Interviewer: The target is a putative zinc finger/helix-turn-helix protein of the YgiT family, from Desulfuromonadia.

Target sequence: MNATRHDPRLVCPACANGKLVRETRTARYEYRGEILDYEQSGDWCSSCEEAVLTGDDMAATEELLLDFMRQVEQRQAGELARIRRKLKLTQKQAAALTGGGHNAFSRYERGEARPLPAIMHLFRILDRHPELLDELREGRKAG

Starting minibinder: MRRRLRLRSYEYDPETGTARLFVDDPENPEPIVLPMPPRELPNGVYDVIVEPDGEVRFLFRRPR

Predicted starting complex, target first:
Amino acid sequence: MNATRHDPRLVCPACANGKLVRETRTARYEYRGEILDYEQSGDWCSSCEEAVLTGDDMAATEELLLDFMRQVEQRQAGELARIRRKLKLTQKQAAALTGGGHNAFSRYERGEARPLPAIMHLFRILDRHPELLDELREGRKAG
Amino acid sequence: MRRRLRLRSYEYDPETGTARLFVDDPENPEPIVLPMPPRELPNGVYDVIVEPDGEVRFLFRRPR
């Protein structure tokens, strides 16, 4: 049998069933709940839709994906700052409300630390329902 | 034979322009050195595919 006709490197390493075909397909990347659809060249499986990527394939989309990650980080940091200011909370008050250290919100809002997803969810709820802040602050003082 | 190894960490060295791939391989604890790699990997789960001739490729496990 000719080695080029039976090339084991073309068998998908993810599912062991499909064949790898060199092409460019739309891939989906999720980061912190946000989604980017982008074009990725690679060896794509005909069956399971996984892609096997060389270093060159990854390098070709490296900046696109890293730029997306940076944009998400900046948007969420800015979103958190906007909501905090809308609620008329200082960074220390927001940290106390969420149980974090006194400088936690300074770091979140500069993009130097990632807030827990629950903190983002809470502030998004308070953005839509600012009246609930009073209930949350009374509960903290009671406990 | 072809090996599929879970990537645990990725270290790029700007001085040499190479990366060290730290994988789960109890038989070979040394990292795999990749010339001409990306400077960093987007957040995600990666498997490293090592072919018998030493060629290294990636399987990027993206959430759907």

Designer: All structures and binding effects here are computed by a model, not measured.

Interviewer: The first mutant is L41S, in a binder loop where Leu41 rests against the target's Met58. What happens?

Designer: It gives a predicted loss. Ser41 has no lasting contact, and neighbouring backbone hydrogen bonds to the target's Glu62 and Tyr29 disappear. Leucine probably helps position the loop.

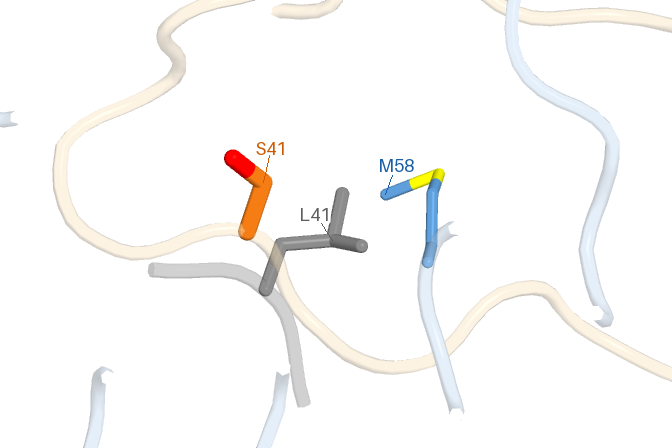
L41S beside target Met58, with the old side chain gray, the new one orange and target residues blue. These views use one predicted model apiece and draw its polar contacts as dashes; some don't hold up in repeat predictions, and the text doesn't count them.

Interviewer: In the same loop, Arg39 forms salt bridges with the target's Glu62 and Glu63, and its backbone bonds to Glu62. What about R39T?

Designer: The result is a predicted loss. Threonine hydrogen-bonds to Glu62, but the salt bridges go. This acidic stretch of helix seems to suit arginine's reach and charge.

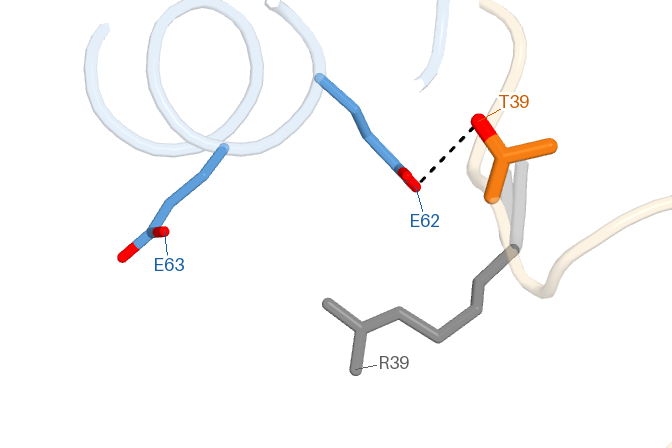
R39T with target Glu62 and Glu63.

Interviewer: And R39P, facing those same glutamates?

Designer: A large predicted loss, with no reliable placement of the binder. Proline removes both the charge and the backbone NH, and may also distort the loop.

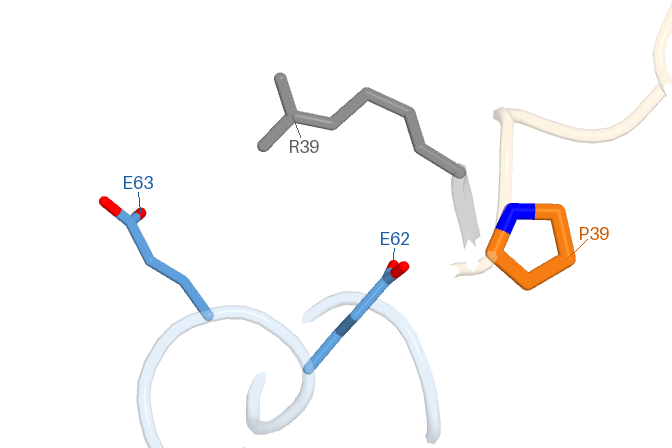
R39P with target Glu62 and Glu63.

Interviewer: P42A replaces a loop proline lying against the target's Tyr29 and Leu65. How does it fare?

Designer: It brings a predicted loss. Alanine keeps neither contact, and the binder's Arg39 and Asn43 lose their backbone hydrogen bonds to the target. The ring probably supplies both nonpolar surface and a useful bend.

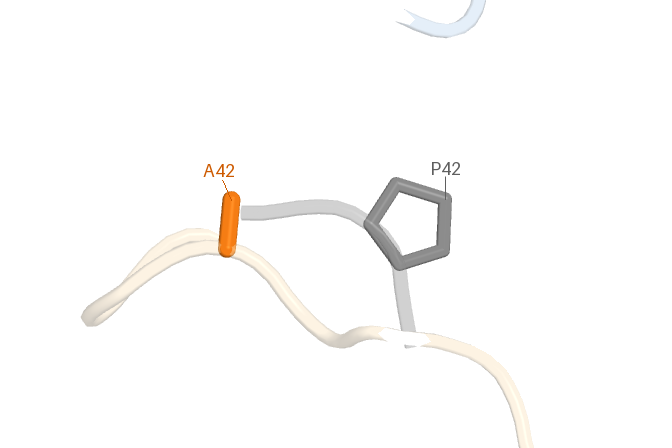
P42A, with the old binder laid onto the new pose.

Interviewer: L59M is on the binder's sixth strand, where Leu59 touches the target's Ala14. What follows?

Designer: A predicted gain, making this mutant the current lead. Met59 keeps that contact and also reaches the target's Pro13, Glu50 and Val52. Its flexible, unbranched chain seems to fit this patch more fully.

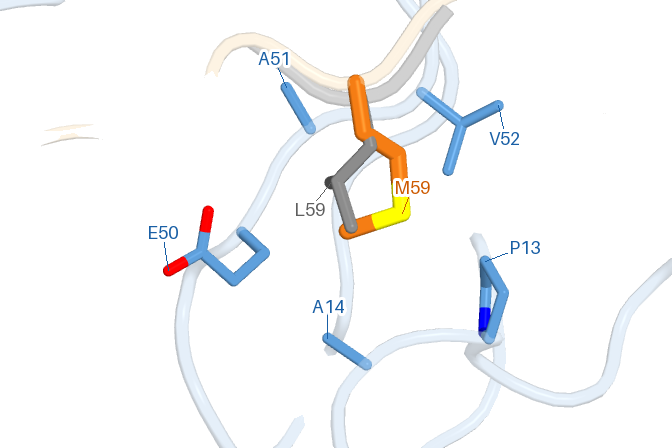
L59M among target Pro13, Ala14, Glu50, Ala51 and Val52.

Interviewer: Just past that strand, Arg61 forms a salt bridge with the target's Glu50. What does R61N do?

Designer: It produces a predicted loss. Asparagine finds no steady partner, probably because it is too short and lacks the positive charge.

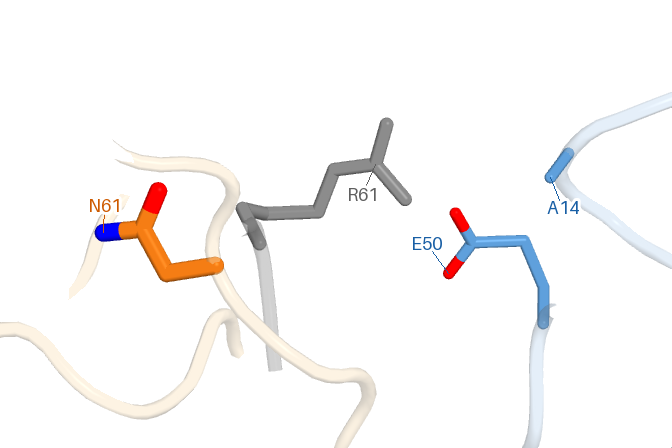
R61N near target Ala14 and Glu50.

Interviewer: Next is E40F. In the binder's loop, Glu40 touches the target's Leu66 and bonds through its backbone to Glu62.

Designer: That is a predicted loss. Phe40 lies against both residues, but the backbone bond goes, as do contacts from the binder's Asn43 to target Tyr31 and Met59 to target Pro13. The added packing apparently fails to compensate.

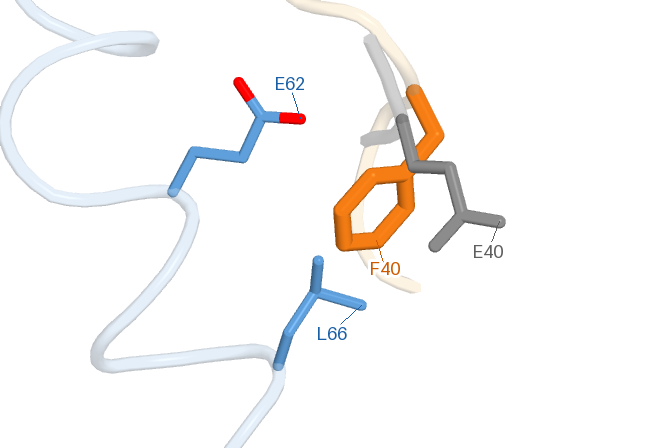
E40F with target Glu62 and Leu66.

Interviewer: The binder's Arg62, near its tail, also pairs with the target's Glu50. How does R62K compare?

Designer: It shows a large predicted loss. Lysine only grazes the target's Ala14 and Glu50, and the binder's Pro42 and Asn43 lose their hold on target Tyr29. Charge alone seems insufficient; arginine's broad hydrogen-bonding group may matter.

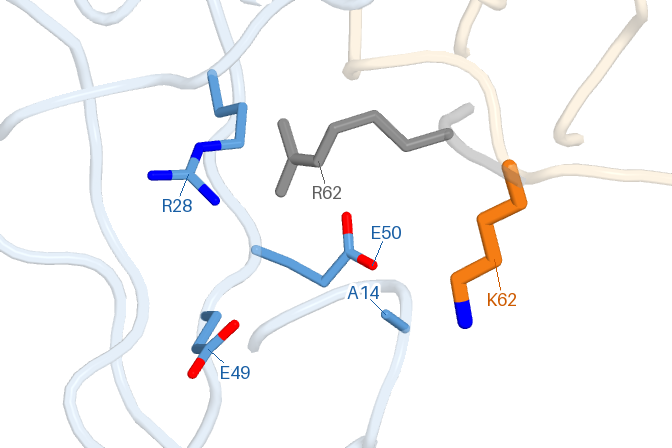
R62K near target Ala14, Arg28, Glu49 and Glu50.

Interviewer: R2I and R61H come together. Near the binder's start, Arg2 hydrogen-bonds to the backbone of the target's Pro8, Arg9 and Val11, while Arg61 has its salt bridge to target Glu50.

Designer: The pair gives a large predicted loss, and the binding arrangement is uncertain. Isoleucine's side chain cannot hydrogen-bond and histidine is mostly neutral, so either replacement could contribute.

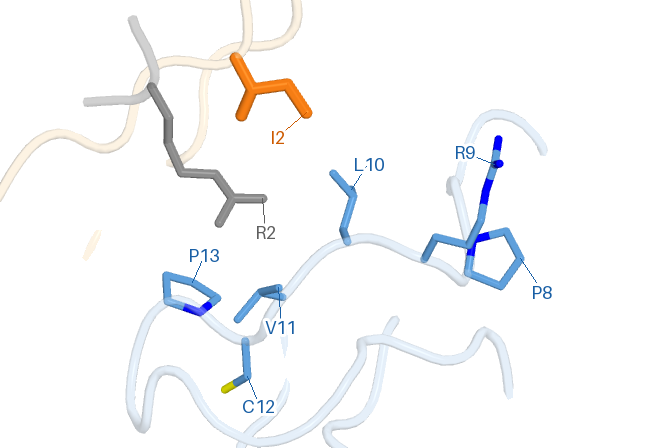
R2I beside the target stretch from Pro8 to Pro13.

Interviewer: What about R2Q alone, facing that same target backbone?

Designer: Here too the predicted loss is large. Glutamine merely brushes the target's Pro13. Though polar, it probably lacks the reach and arrangement of donors that let arginine engage those carbonyls.

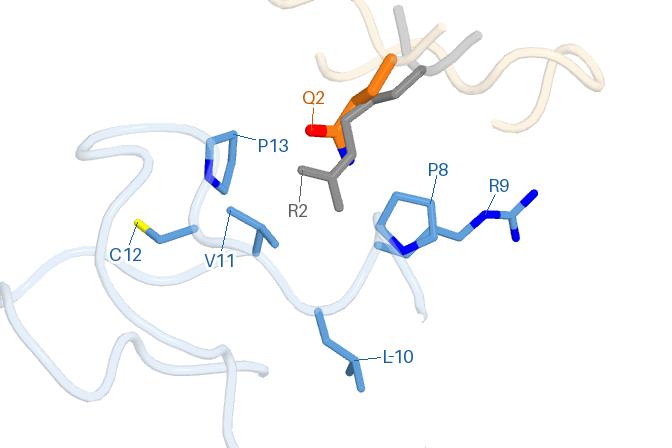
R2Q beside the target stretch from Pro8 to Pro13.

Interviewer: M36K and E40W both alter the binder's loop. Met36 skims the target's Asp56, and Glu40 meets its Glu62 and Leu66. What is the result?

Designer: Predicted binding is essentially unchanged, so the current lead stays. Lys36 grazes the target's Gly55 and Asp56, while Trp40 covers its Leu65, Leu66 and Met69. That nonpolar contact may offset losing the backbone bond to Glu62 and a contact with target Tyr31, but the replacements cannot be judged separately.

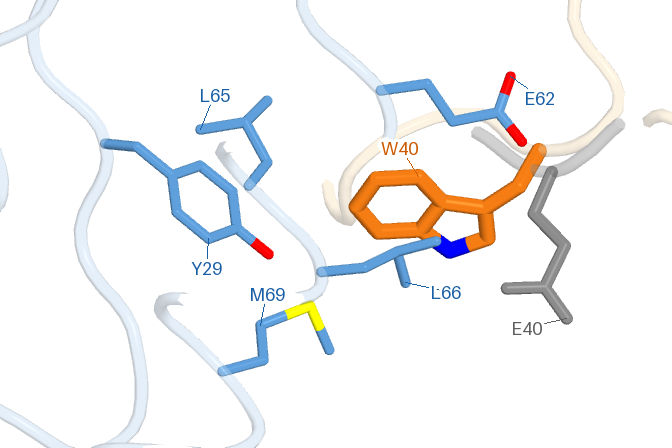
E40W with target Tyr29, Glu62, Leu65, Leu66 and Met69.

Interviewer: Now R39K with R57K. Arg39 pairs with the target's Glu62. Arg57, on the sixth strand, pairs with target Asp43, bonds to the backbone of Arg9 and lies along Val52, Leu53 and Thr54.

Designer: Together they yield a predicted loss. Lys39 hardly reaches Glu62, and Lys57 retains only Val52. The charges are preserved, which suggests arginine's shape matters at one or both positions.

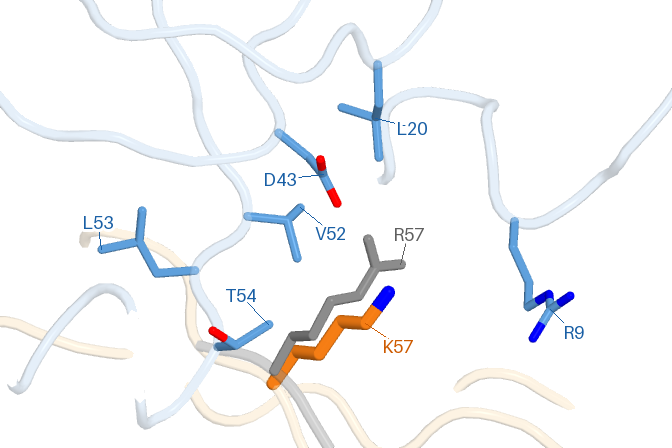
R57K with target Arg9, Asp43, Val52, Leu53 and Thr54.

Interviewer: M36G removes the loop side chain that skims the target's Asp56. What does that do?

Designer: It gives a predicted gain and joins L59M in the current lead. Gly36 has no lasting contact itself, but neighbouring Pro37 now meets the target's Ala59. Glycine's backbone freedom may let the loop settle against the helix.

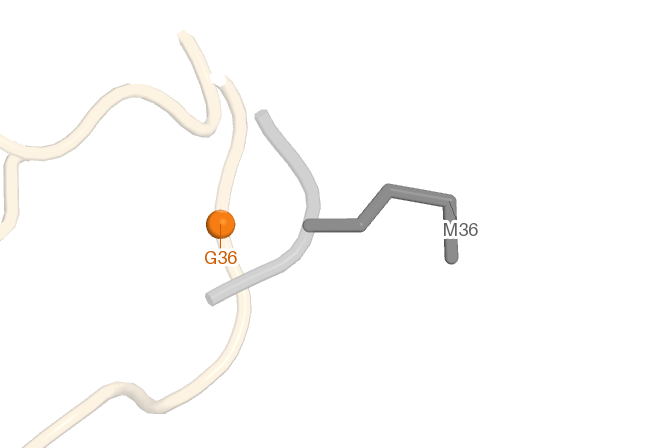
M36G, with no target residue close enough to be drawn.

Interviewer: Consider F22L with N43D. Phe22, on the third strand, has no steady target contact. The loop's Asn43 bonds through its backbone to target Tyr29 and touches Tyr31 and Met69.

Designer: This mutant is a predicted gain, and both replacements enter the current lead. The binder's Asp43 keeps the same contacts, and Leu22 still has none. The contacts do not explain the gain or show which replacement is responsible.

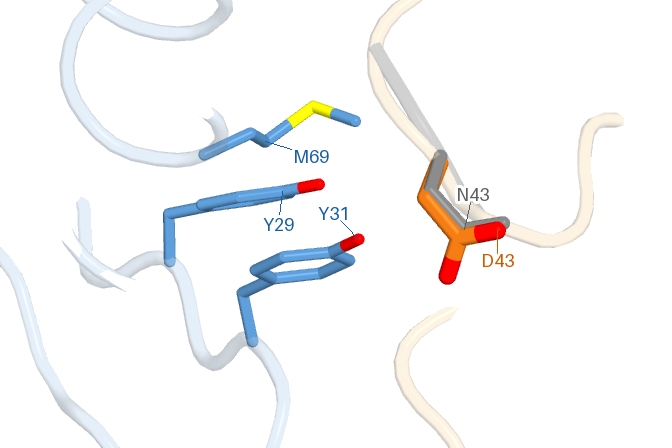
N43D with target Tyr29, Tyr31 and Met69.

Interviewer: P42Y puts an aromatic side chain where proline meets the target's Tyr29 and Leu65. How does it compare?

Designer: A large loss is predicted. Tyr42 makes no sustained contact, and the binder's Pro37 and Pro38 lose their packing against the target helix. As with alanine, removing proline may reshape the loop.

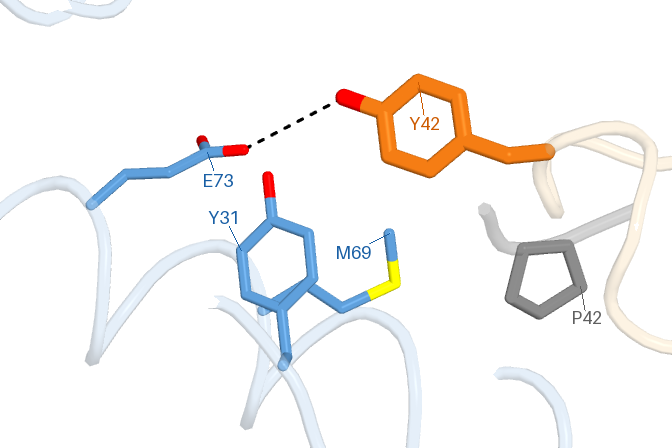
P42Y near target Tyr31, Met69 and Glu73, with the old binder laid onto the new pose.

Interviewer: Suppose P42Y comes with F60W. Like Pro42, Phe60 on the sixth strand touches the target's Tyr29.

Designer: That also gives a large predicted loss against the current lead. Trp60 reaches the target's Ala27, Gln40, Trp44, Ala51 and Leu53, and Tyr42 meets its Met58. However, the binder's Pro38 loses its packing and Glu40 its backbone bond. The loop probably remains disturbed, and the effect of F60W alone is unknown.

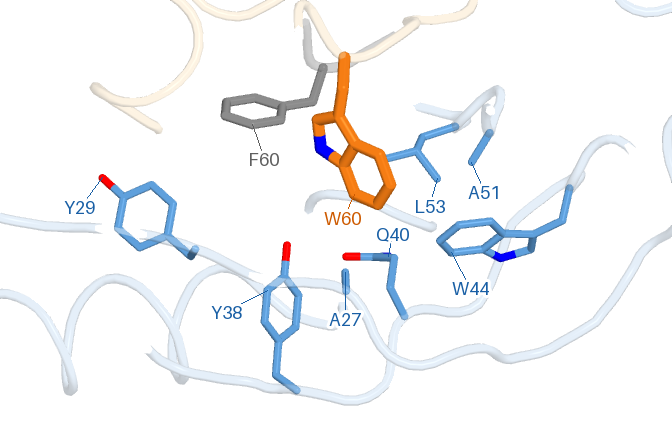
F60W among target Ala27, Tyr29, Gln40, Trp44, Ala51 and Leu53.

Interviewer: R4L is on the first strand, where Arg4 now only brushes the target's Pro13 and Ala14. What changes?

Designer: The prediction stays about level, so the current lead keeps arginine. Leu4 grazes Pro13, and the binder's Ile49 picks up target Val52. This position seems peripheral.

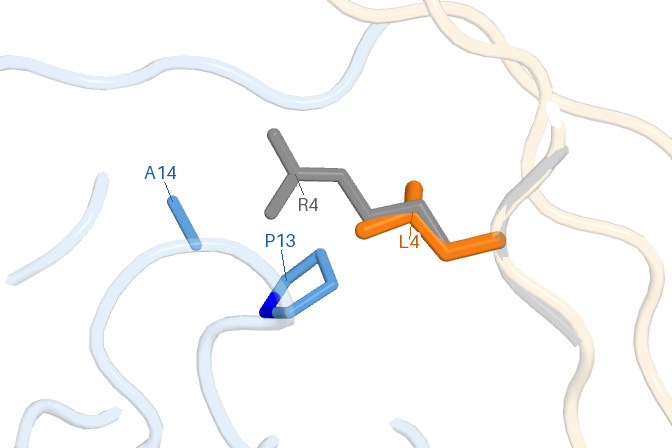
R4L near target Pro13 and Ala14.

Interviewer: And L41I? In the current lead, Leu41 only lightly touches the target's Met58 and Leu66.

Designer: It comes out as a large predicted loss. Ile41 sits against Met58, but the binder's Pro37 and Pro38 lose their contacts with the helix. Branching next to the backbone may shift the loop. Together with serine's result, this suggests that leucine's particular shape supports its neighbours.

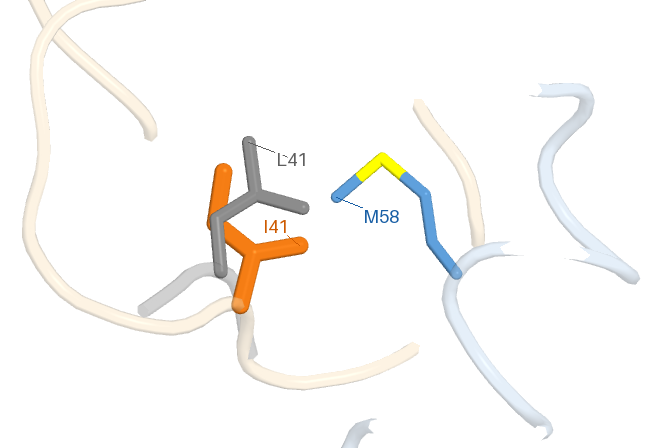
L41I beside target Met58.

Interviewer: Which design is best overall?

Designer: The one carrying F22L, M36G, N43D and L59M, which shows a large predicted gain over the start and a confidently modelled interface.

Final sequence: MRRRLRLRSYEYDPETGTARLLVDDPENPEPIVLPGPPRELPDGVYDVIVEPDGEVRFMFRRPR

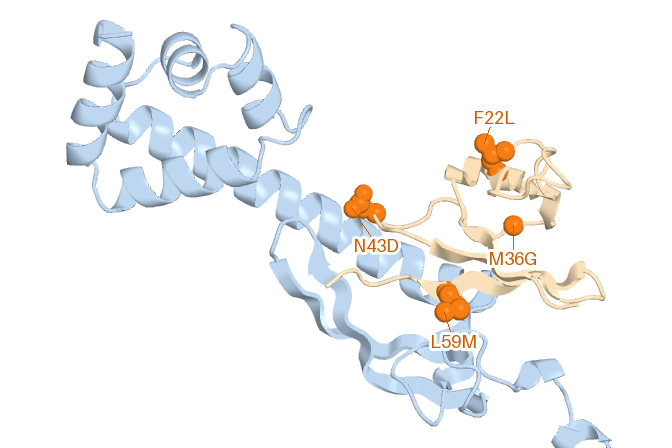
The final complex, with the target pale blue, the binder pale orange and side chains that differ from the start as orange spheres.

Interviewer: What does this target want from a binder?

Designer: The predictions favor a strand in which Phe58 pairs backbone to backbone with the target's Leu53, followed by a flexible Met59 against target Pro13, Ala14 and Val52. They favor arginine at binder position 2 for the target's backbone, and at 61 and 62 near its Glu50. Arginine is also preferred at 39, facing target Glu62, and possibly at 57, facing target Asp43. The binder's acidic Asp53 and Glu55 pair with target Arg9, though no mutant tests them.

Along the target's helix, the predictions favor a loop with Gly36, Leu41 and Pro42 that keeps its backbone bonds to target Glu62 and Tyr29. The binder's Asp43 and Leu22 are supported only as a pair. Avoid proline at 39, exchanging the key arginines even for lysine, and replacing Leu41 or Pro42. Aromatic bulk at 40 brings no predicted gain in these mutants: extra contacts seem to help little when existing ones are lost.